# Designing a nanobody against a lysine-rich connector surface

The target is a phage gp6-like head-tail connector protein from Neisseriaceae, possibly a single domain of it. The site poses a mixed chemical problem: greasy and aromatic side chains sit among many lysines, with a pair of glutamates close by. A binder has to bury the first group, pair with the second and avoid crowding the third with negative charge. The binder here is a nanobody, which meets the target through its three loops, CDR1 to CDR3.

Nothing below is measured: structures are predicted, and a model's score of the interface, not a laboratory assay, decides whether each mutant counts as better or worse.

Target sequence: MKFITVEELKLWARIDEDGEPDSFFEALIEAASAVVLDHIGKPEHIGWDLKKPATMPKQVKQAVCLAAAALYADRENGNPLTPAVRAILMPLRSLPYA

Starting binder sequence: QVKLQESGGGLVQPGESLTLSCAVSVRLSRLDVVGWYRQAPGKQREMVASIYITGETDYLDSVKGRFTVSRDNTKNTVKLQMNSLKPEDTAIYYCNAKLDFLFSDYDYWGQGTQVTVSS

Modelled complex:
Amino acid sequence: MKFITVEELKLWARIDEDGEPDSFFEALIEAASAVVLDHIGKPEHIGWDLKKPATMPKQVKQAVCLAAAALYADRENGNPLTPAVRAILMPLRSLPYA
Amino acid sequence: QVKLQESGGGLVQPGESLTLSCAVSVRLSRLDVVGWYRQAPGKQREMVASIYITGETDYLDSVKGRFTVSRDNTKNTVKLQMNSLKPEDTAIYYCNAKLDFLFSDYDYWGQGTQVTVSS
Repeated sequence: MKFITVEELKLWARIDEDGEPDSFFEALIEAASAVVLDHIGKPEHIGWDLKKPATMPKQVKQAVCLAAAALYADRENGNPLTPAVRAILMPLRSLPYA
Repeated sequence: QVKLQESGGGLVQPGESLTLSCAVSVRLSRLDVVGWYRQAPGKQREMVASIYITGETDYLDSVKGRFTVSRDNTKNTVKLQMNSLKPEDTAIYYCNAKLDFLFSDYDYWGQGTQVTVSS
């Protein structure tokens, strides 16, 4: 699943023409989206229905943008769960019993 | 800029059917949700039916089973099939489209089309 578009990532991160096809950015976005979702745990607990993208909290979009930009900057050693991403996601994480 | 144009409203008898159509000026794949709202005189506008970019739908409880929202990506239209119409369905019906781009929400409305169910 991809929680942001290539157009959104490029605009947010100020990525101009860099010679990469859209499929390259789509792969980064999909990886970042999967990591962010896994870190949150249970999106329904924050009112996010994955079948209804308009219900996605804006904090999730911010985290995905940051995570995807981190992967873009260092594809070999990049960690999408940067300190900034973790800080944004902390209040959104599901408790084990909730 | 997204432009929406409704058609298909009219006067009908109880139990009859109508199909509303909304022509959308951009590709439907660019919009997060497109749907139908209605407003009766003296009442607040309420969501009737919505279809998300994923194909998921949502309905007002009082219209479930009678109304069906659908989309046609080839014709760039969203339709509302209204069956078993009742006098309480009388309202102006508006097409609405929502787009979430980055951190901004965009909300677009058509002019509305009158549906009247006589008693």

Residues are numbered sequentially along each chain, so binder numbers do not follow an antibody scheme.

In the starting model, CDR3 does much of the work. Binder Phe101, Leu102 and Phe103 cover target Leu11, Trp12 and neighbors, while binder Asp100 and Asp105 pair with target lysines. In CDR2, Tyr52, Ile53, Thr54, Glu56 and Asp58 line up along target Lys51, Lys52, Pro53 and Ala54. CDR1 makes no steady contact. Each mutant below is compared with the parent, the best design so far.

## Asp100Ser and Ser104Asp

Asp100Ser with Ser104Asp, both in CDR3, has this consequence for complex formation with the target: a large predicted gain. The contacts do not explain it. Asp100 forms salt bridges with target Lys58 and Lys61, whereas Ser100 only grazes those lysines and Glu8. Residue 104 has no steady target contact before or after. The two mutations are not separated, so neither earns the credit. Both carry forward into the new parent.

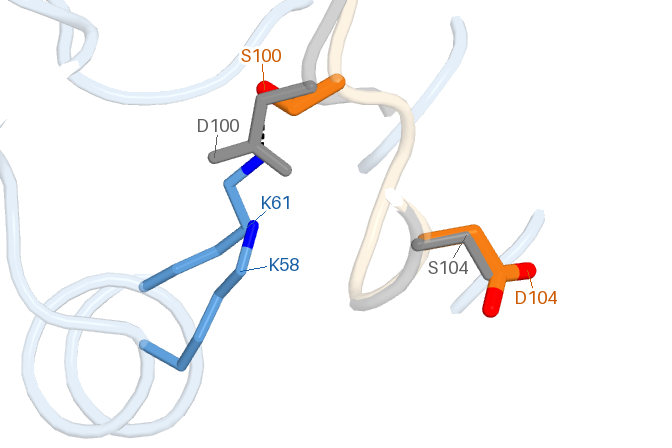
Close-up of Asp100Ser and Ser104Asp near target Lys58 and Lys61, with old side chains gray, new ones orange and target residues blue. Here and below, any dashes link polar atoms that lie close in one sampled model; only those that persist from model to model count as bonds in the text.

## Asp105Tyr

Predicted affinity after Asp105Tyr, in CDR3, stands below that of the parent. Asp105 forms a salt bridge with target Lys58; Tyr105 packs against the same lysine but carries no charge to pair with it. The likely reason is that this packing does not make up for the lost ion pair. The parent keeps Asp105.

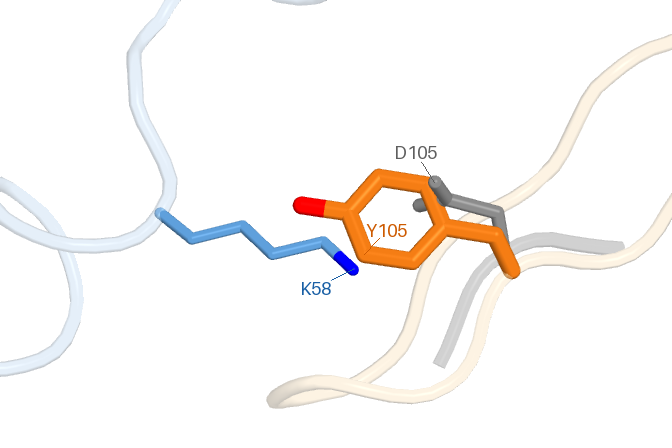
Close-up of Asp105Tyr beside target Lys58.

## Leu102Phe and Phe103Tyr

If Leu102Phe and Phe103Tyr are made together in CDR3, the binder is expected to bind the target much worse. In the parent, Leu102 packs on target Glu8, Leu11 and Trp12, and its backbone hydrogen-bonds to Glu8 and Lys61. Phe103 packs on Trp12, Lys61 and Gln62. In the mutant, neither new side chain is placed reliably, so no replacement contacts can be read. Perhaps the changes in size and polarity upset a close fit, but the pair does not show which one matters more. The parent is unchanged.

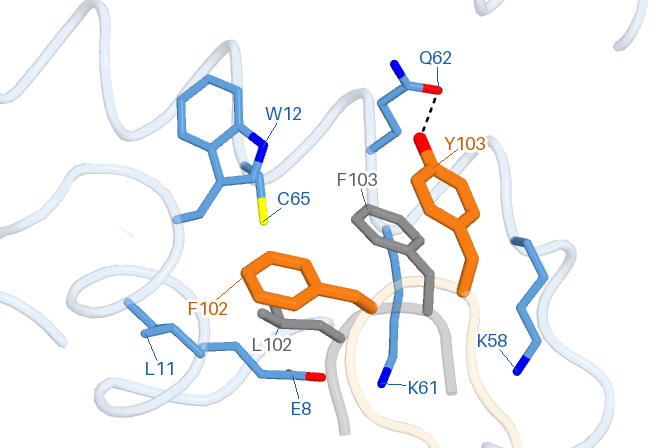
Close-up of Leu102Phe and Phe103Tyr with target Glu8, Leu11, Trp12, Lys58, Lys61, Gln62 and Cys65.

## Arg30Tyr, Leu31Asp, Val34Ala and Lys98Arg

It is Arg30Tyr, Leu31Asp and Val34Ala in CDR1, with Lys98Arg in CDR3, whose consequences for binding are reported here: binding is predicted to improve. Arg30 and Leu31 have no steady contact. Tyr30 packs on target Phe3, Pro53 and Met56, while Asp31 packs on Pro53 and Met56 and forms a salt bridge with Lys61. Residues 34 and 98 stay without steady contacts. Elsewhere, binder Val33 now packs on Ala54, Tyr52 reaches Pro53, and Ser100 hydrogen-bonds to Lys58. An aromatic ring on greasy residues and an acid beside a lysine are plausible sources of the gain, though the four mutations are not tested apart. All four join the parent.

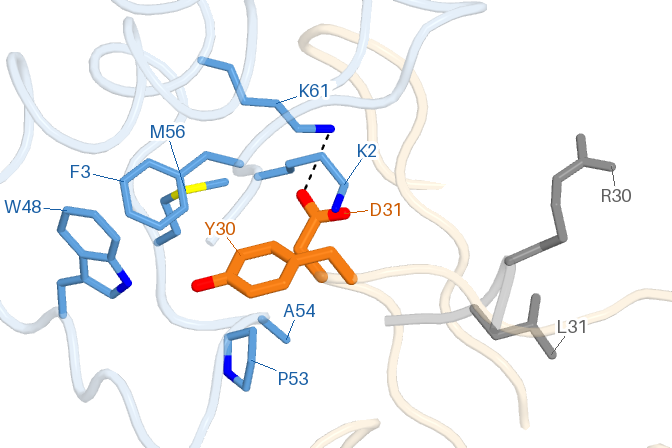
Close-up of Arg30Tyr and Leu31Asp, the old binder laid onto the new pose, with target Lys2, Phe3, Trp48, Pro53, Ala54, Met56 and Lys61.

## Tyr30His, Asp32Leu, Ile53Leu and Phe101Met

The Tyr30His, Asp32Leu, Ile53Leu and Phe101Met variant of the binder loses a large amount of predicted affinity. His30 gives up Phe3, Pro53 and Met56 to pack on and hydrogen-bond with target Glu7. Leu32 packs on Ala54, which Asp32 only brushes, but Leu53 loses even the slight touch Ile53 has on Pro53. Met101 keeps Leu11 and loses Glu7 and Glu8; Asp31 also leaves Met56. The shrunken greasy contact may contribute, but the blame cannot be divided among four mutations. The parent stays.

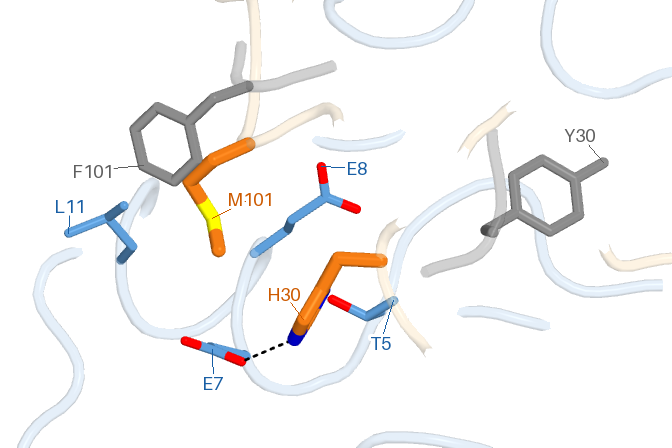
Close-up of Tyr30His and Phe101Met, the old binder laid onto the new pose, with target Thr5, Glu7, Glu8 and Leu11.

## Asp58Trp

Asp58Trp, in CDR2, and its consequence for complex formation with the target: a large predicted loss. Asp58 forms a salt bridge with target Lys52, and Trp58 finds no steady contact. Val33 and Tyr52 both leave Ala54, and Tyr52 leaves Lys52 too. Tyr30 gains contacts with Trp48 and a side-chain hydrogen bond to the backbone of Leu50, apparently too little to compensate. A bulky neutral ring cannot pair with the lysine, which probably accounts for part of the loss. Asp58 remains in the parent.

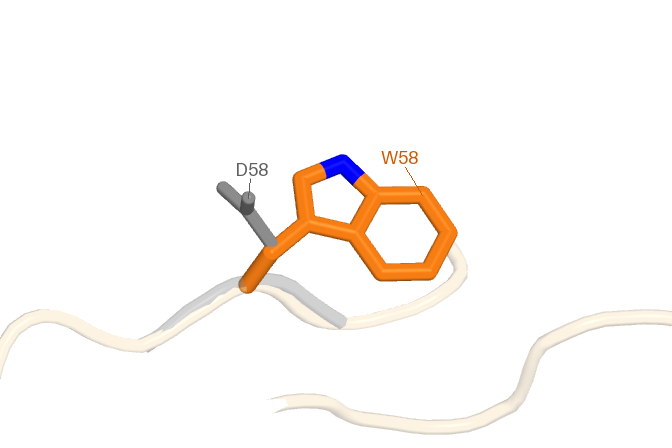
Close-up of Asp58Trp, the old binder laid onto the new pose, with no target residue close enough to be drawn.

## Leu102Glu

Predicted affinity after Leu102Glu, in CDR3, stands below that of the parent. Glu102 loses all the steady contacts of Leu102, including the backbone hydrogen bonds to Glu8 and Lys61. Nearby, Phe101 no longer packs on Glu8 or Leu11. Asp31 gains a salt bridge with Lys58 but leaves Pro53 and sits close to Glu8, where like charges repel; binder Ser29 hydrogen-bonds to Glu8. A charged side chain is probably a poor substitute for leucine beside Leu11 and Trp12. Leu102 is retained.

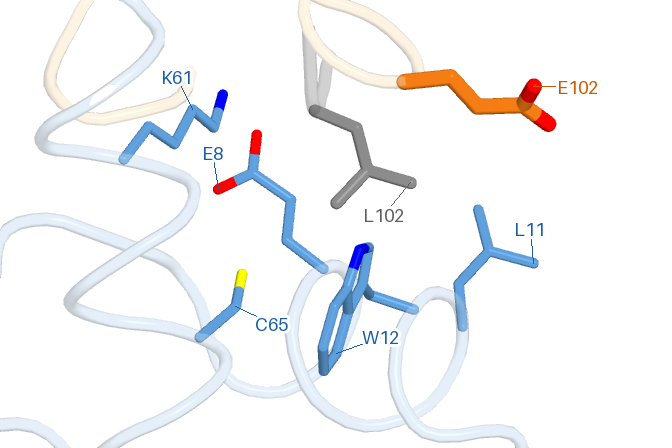
Close-up of Leu102Glu with target Glu8, Leu11, Trp12, Lys61 and Cys65.

## Ile53Thr

If Ile53Thr is made in CDR2, the binder is expected to bind the target better. The contacts give no explanation: isoleucine and threonine alike just graze target Pro53. Threonine is smaller and more polar, but nothing in the model shows how that helps. Since this mutation stands alone, the predicted gain does belong to it, and Thr53 enters the parent.

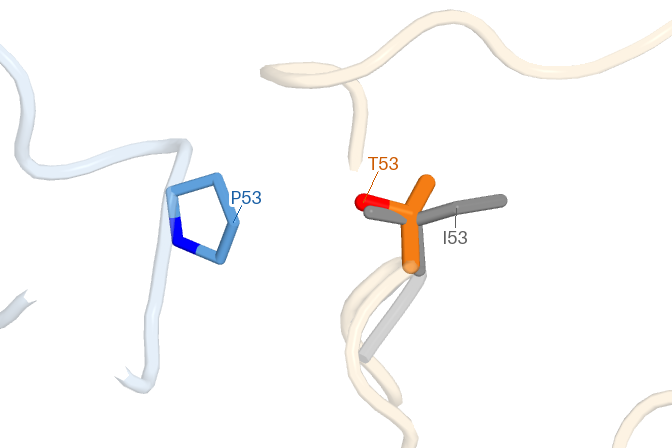
Close-up of Ile53Thr beside target Pro53.

## Asp31Trp and Ser100Arg

It is Asp31Trp in CDR1 and Ser100Arg in CDR3 whose consequences for binding are reported here: binding is predicted to worsen greatly. Trp31 has no steady contact, so the Asp31 salt bridge with Lys61 and packing on Pro53 and Met56 disappear. Arg100 swaps serine's hydrogen bonds to Lys58 and Lys61 for one from its side chain to the backbone of Met56. Tyr30 loses Phe3, Pro53 and Met56, while the Phe103 backbone gains a hydrogen bond to Lys58. Replacing an acid and adding a positive charge both look unfavorable near lysines, though their shares are unknown. The parent is kept.

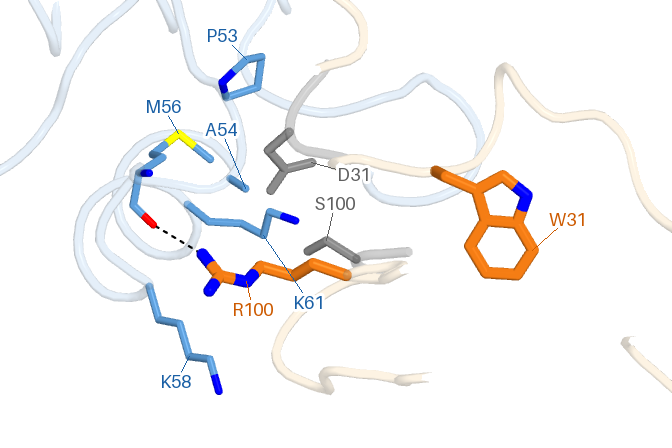
Close-up of Ser100Arg and Asp31Trp with target Pro53, Ala54, Met56, Lys58 and Lys61.

## Phe103Ile

The Phe103Ile variant of the binder, changed in CDR3, loses predicted affinity. Phe103 packs on target Trp12, Lys61 and Gln62; Ile103 packs only on Lys58. The smaller side chain probably leaves part of that surface uncovered without adding a polar contact in return. Phe103 stays in the parent.

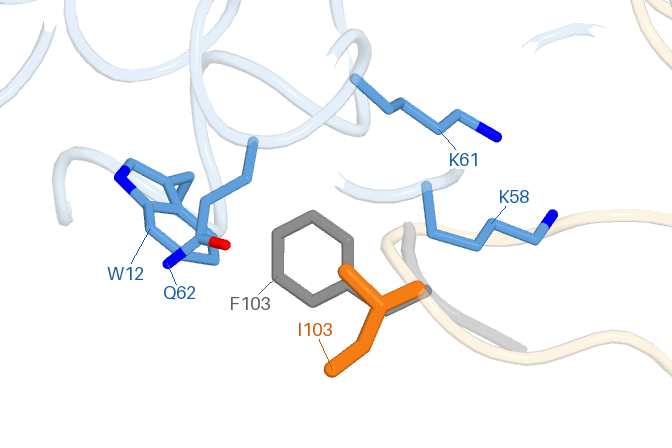
Close-up of Phe103Ile with target Trp12, Lys58, Lys61 and Gln62.

## Thr54Ser and Phe103Gln

Thr54Ser in CDR2 with Phe103Gln in CDR3, and their consequence for complex formation with the target: no predicted difference. Ser54 keeps the side-chain hydrogen bond to the Lys51 backbone and the packing on Pro53, but not the packing on Lys51. Gln103 gives up Trp12, Lys61 and Gln62, packs on Lys58 and hydrogen-bonds to its backbone. That polar contact may offset some of the loss, as may new contacts from Tyr30 to Trp48. Against these, Asp31 leaves Pro53 and Leu102 loses its backbone bond to Lys61. Neither mutation is carried forward.

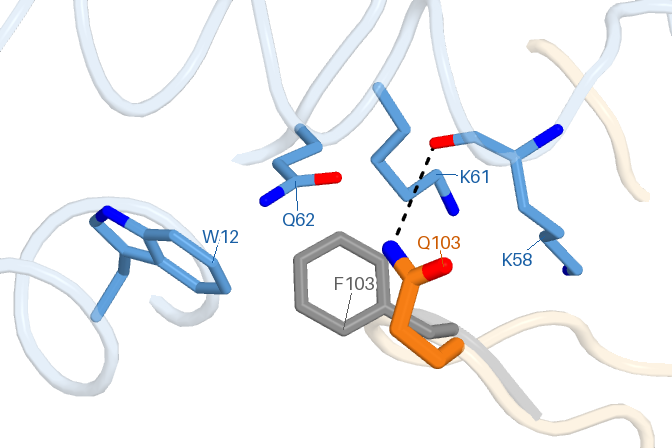
Close-up of Phe103Gln with target Trp12, Lys58, Lys61 and Gln62.

## Tyr30Asp and Thr53Leu

Predicted affinity after Tyr30Asp in CDR1 and Thr53Leu in CDR2 stands far below that of the parent. The model does not place either new side chain with confidence, so their contacts cannot be compared. Tyr30 covers Phe3, Pro53 and Met56, and a small charged aspartate is poorly suited to that greasy surface, a likely but unisolated cause. The parent keeps Tyr30 and Thr53.

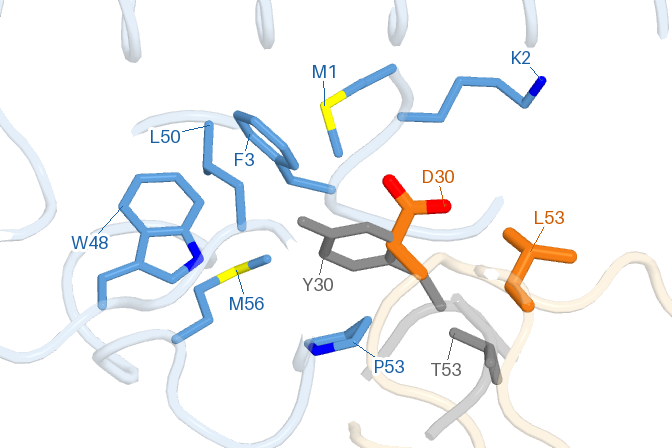
Close-up of Tyr30Asp and Thr53Leu with target Met1, Lys2, Phe3, Trp48, Leu50, Pro53 and Met56.

## Gly55Asp

If Gly55Asp is made in CDR2, the binder is expected to bind the target about equally well. Neither glycine nor aspartate makes a steady target contact, which is consistent with the small effect. The added negative charge apparently finds no lysine to pair with. Gly55 remains in the parent.

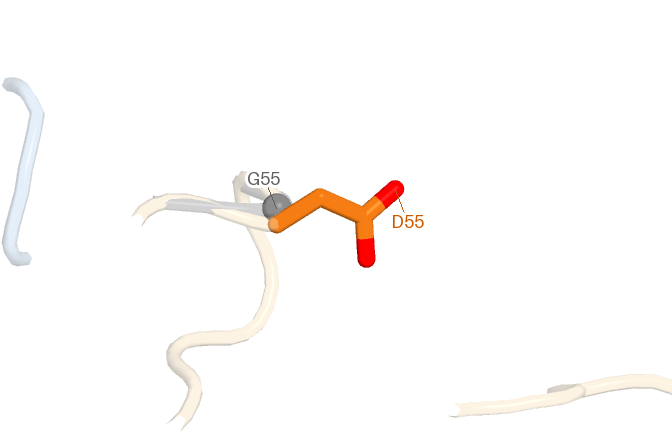
Close-up of Gly55Asp, with no target residue close enough to be drawn.

## Tyr30Trp

It is Tyr30Trp, in CDR1, whose consequences for binding are reported here: binding is predicted to hold. Trp30 packs on Phe3, Pro53 and Met56, just as Tyr30 does, so one large aromatic ring seems able to replace the other. Small costs appear nearby: Asp31 leaves Met56 and sits close to Glu8, and Leu102 no longer packs on Trp12. The parent retains tyrosine.

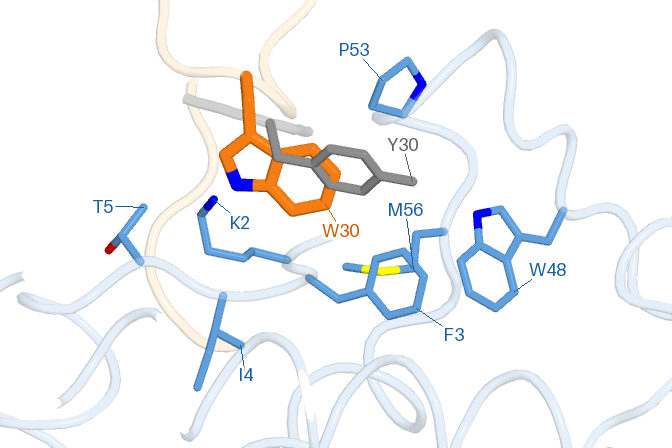
Close-up of Tyr30Trp with target Lys2, Phe3, Ile4, Thr5, Trp48, Pro53 and Met56.

## Phe101His, Leu102Tyr, Phe103Asp and Asp105Glu

The Phe101His, Leu102Tyr, Phe103Asp and Asp105Glu variant of the binder, changed throughout CDR3, loses predicted affinity. His101 and Asp103 have no steady contact. Tyr102 packs on Trp12 and Cys65 but loses Glu8, Leu11 and the backbone hydrogen bonds. Glu105 preserves the salt bridge with Lys58. Ser29 gains a hydrogen bond to Glu8, while Asp31 leaves Pro53 and approaches that glutamate. Lost greasy packing is the probable common thread, with no single mutation isolated. The parent stands.

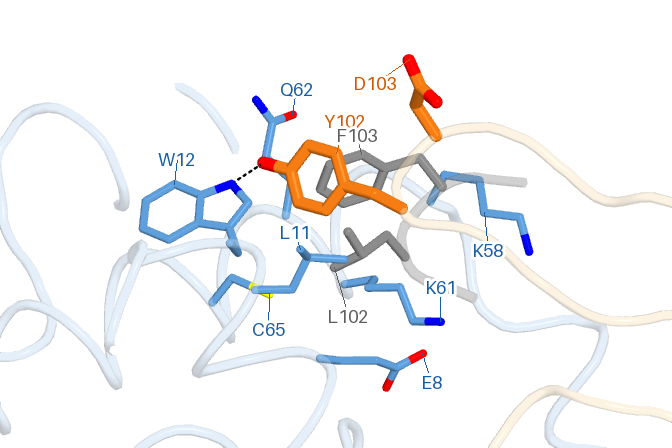
Close-up of Leu102Tyr and Phe103Asp with target Glu8, Leu11, Trp12, Lys58, Lys61, Gln62 and Cys65.

## Tyr30Ile, Asp31Leu, Glu56Tyr and Phe103Asp

Tyr30Ile and Asp31Leu in CDR1, Glu56Tyr in CDR2 and Phe103Asp in CDR3, and their consequence for complex formation with the target: a large predicted loss. None of the four new side chains is placed reliably. At stake are the parent's Tyr30 packing, the Asp31 salt bridge with Lys61, Glu56 packing on Lys51 and Lys52, and Phe103 packing on Trp12, Lys61 and Gln62. Removing two acids from a lysine-rich site may hurt, but the combination hides each share. The parent is again unchanged.

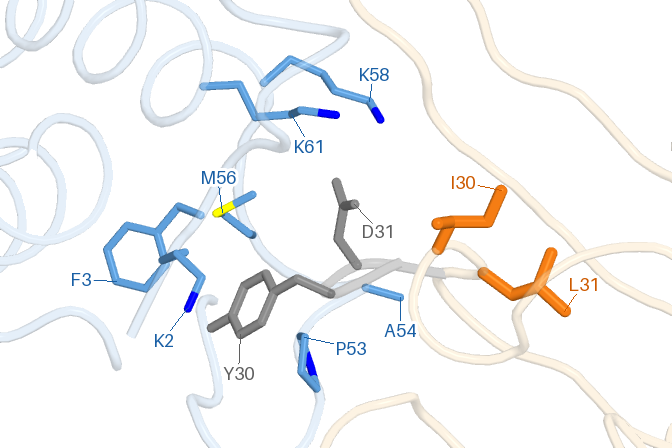
Close-up of Tyr30Ile and Asp31Leu, the variant laid onto the parent's pose, with target Lys2, Phe3, Pro53, Ala54, Met56, Lys58 and Lys61.

## The final design

The overall best is the parent that gains Ile53Thr. It also carries Asp100Ser, Ser104Asp, Arg30Tyr, Leu31Asp, Val34Ala and Lys98Arg, and is predicted to bind far better than the starting design.

Final binder sequence: QVKLQESGGGLVQPGESLTLSCAVSVRLSYDDVAGWYRQAPGKQREMVASIYTTGETDYLDSVKGRFTVSRDNTKNTVKLQMNSLKPEDTAIYYCNARLSFLFDDYDYWGQGTQVTVSS

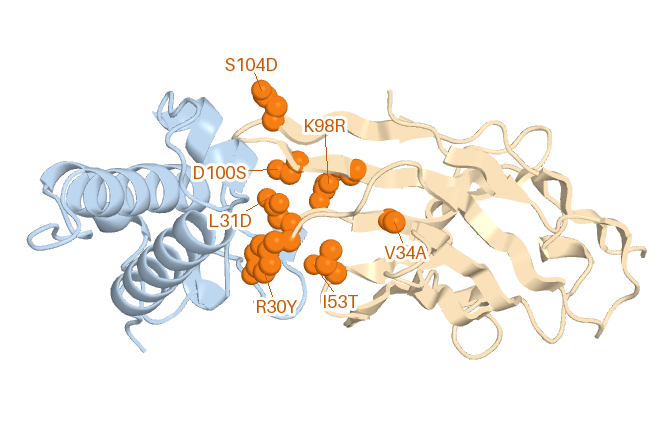
The whole final complex, with the target pale blue, the binder pale orange and the side chains that differ from the start shown as orange spheres.

## What this target wants from a binder

The predictions favor a large aromatic side chain at binder position 30, over target Phe3, Pro53 and Met56. Tyrosine and tryptophan score alike there, while histidine, aspartate and isoleucine appear only in combinations that fall far behind.

They favor acids where lysines wait. Asp58, facing Lys52, and Asp105, facing Lys58, have the clearest support, since each is replaced alone at a predicted cost. Glu105 keeps its salt bridge, but its own effect is hidden in a losing group. Asp31, facing Lys61, looks valuable too, though it is only ever changed alongside other residues. More acid is not automatically better: Asp100 gives way to serine within a winning pair, and Asp55 adds nothing.

In CDR3, leucine is the best choice seen at 102, against Leu11 and Trp12, and glutamate there is to be avoided. Phe103 is preferred to isoleucine, but glutamine holds level when paired with Ser54, so an aromatic is not strictly required. Phe101 is worth keeping, with less certainty, because it changes only within groups.

In CDR2, threonine is favored over isoleucine at 53 for reasons the contacts do not reveal. A hydroxyl at 54 keeps the bond to the Lys51 backbone, with either threonine or serine. Tyr52 is never varied, and Glu56 changes only within a losing group, so their contacts suggest keeping them without proving the need.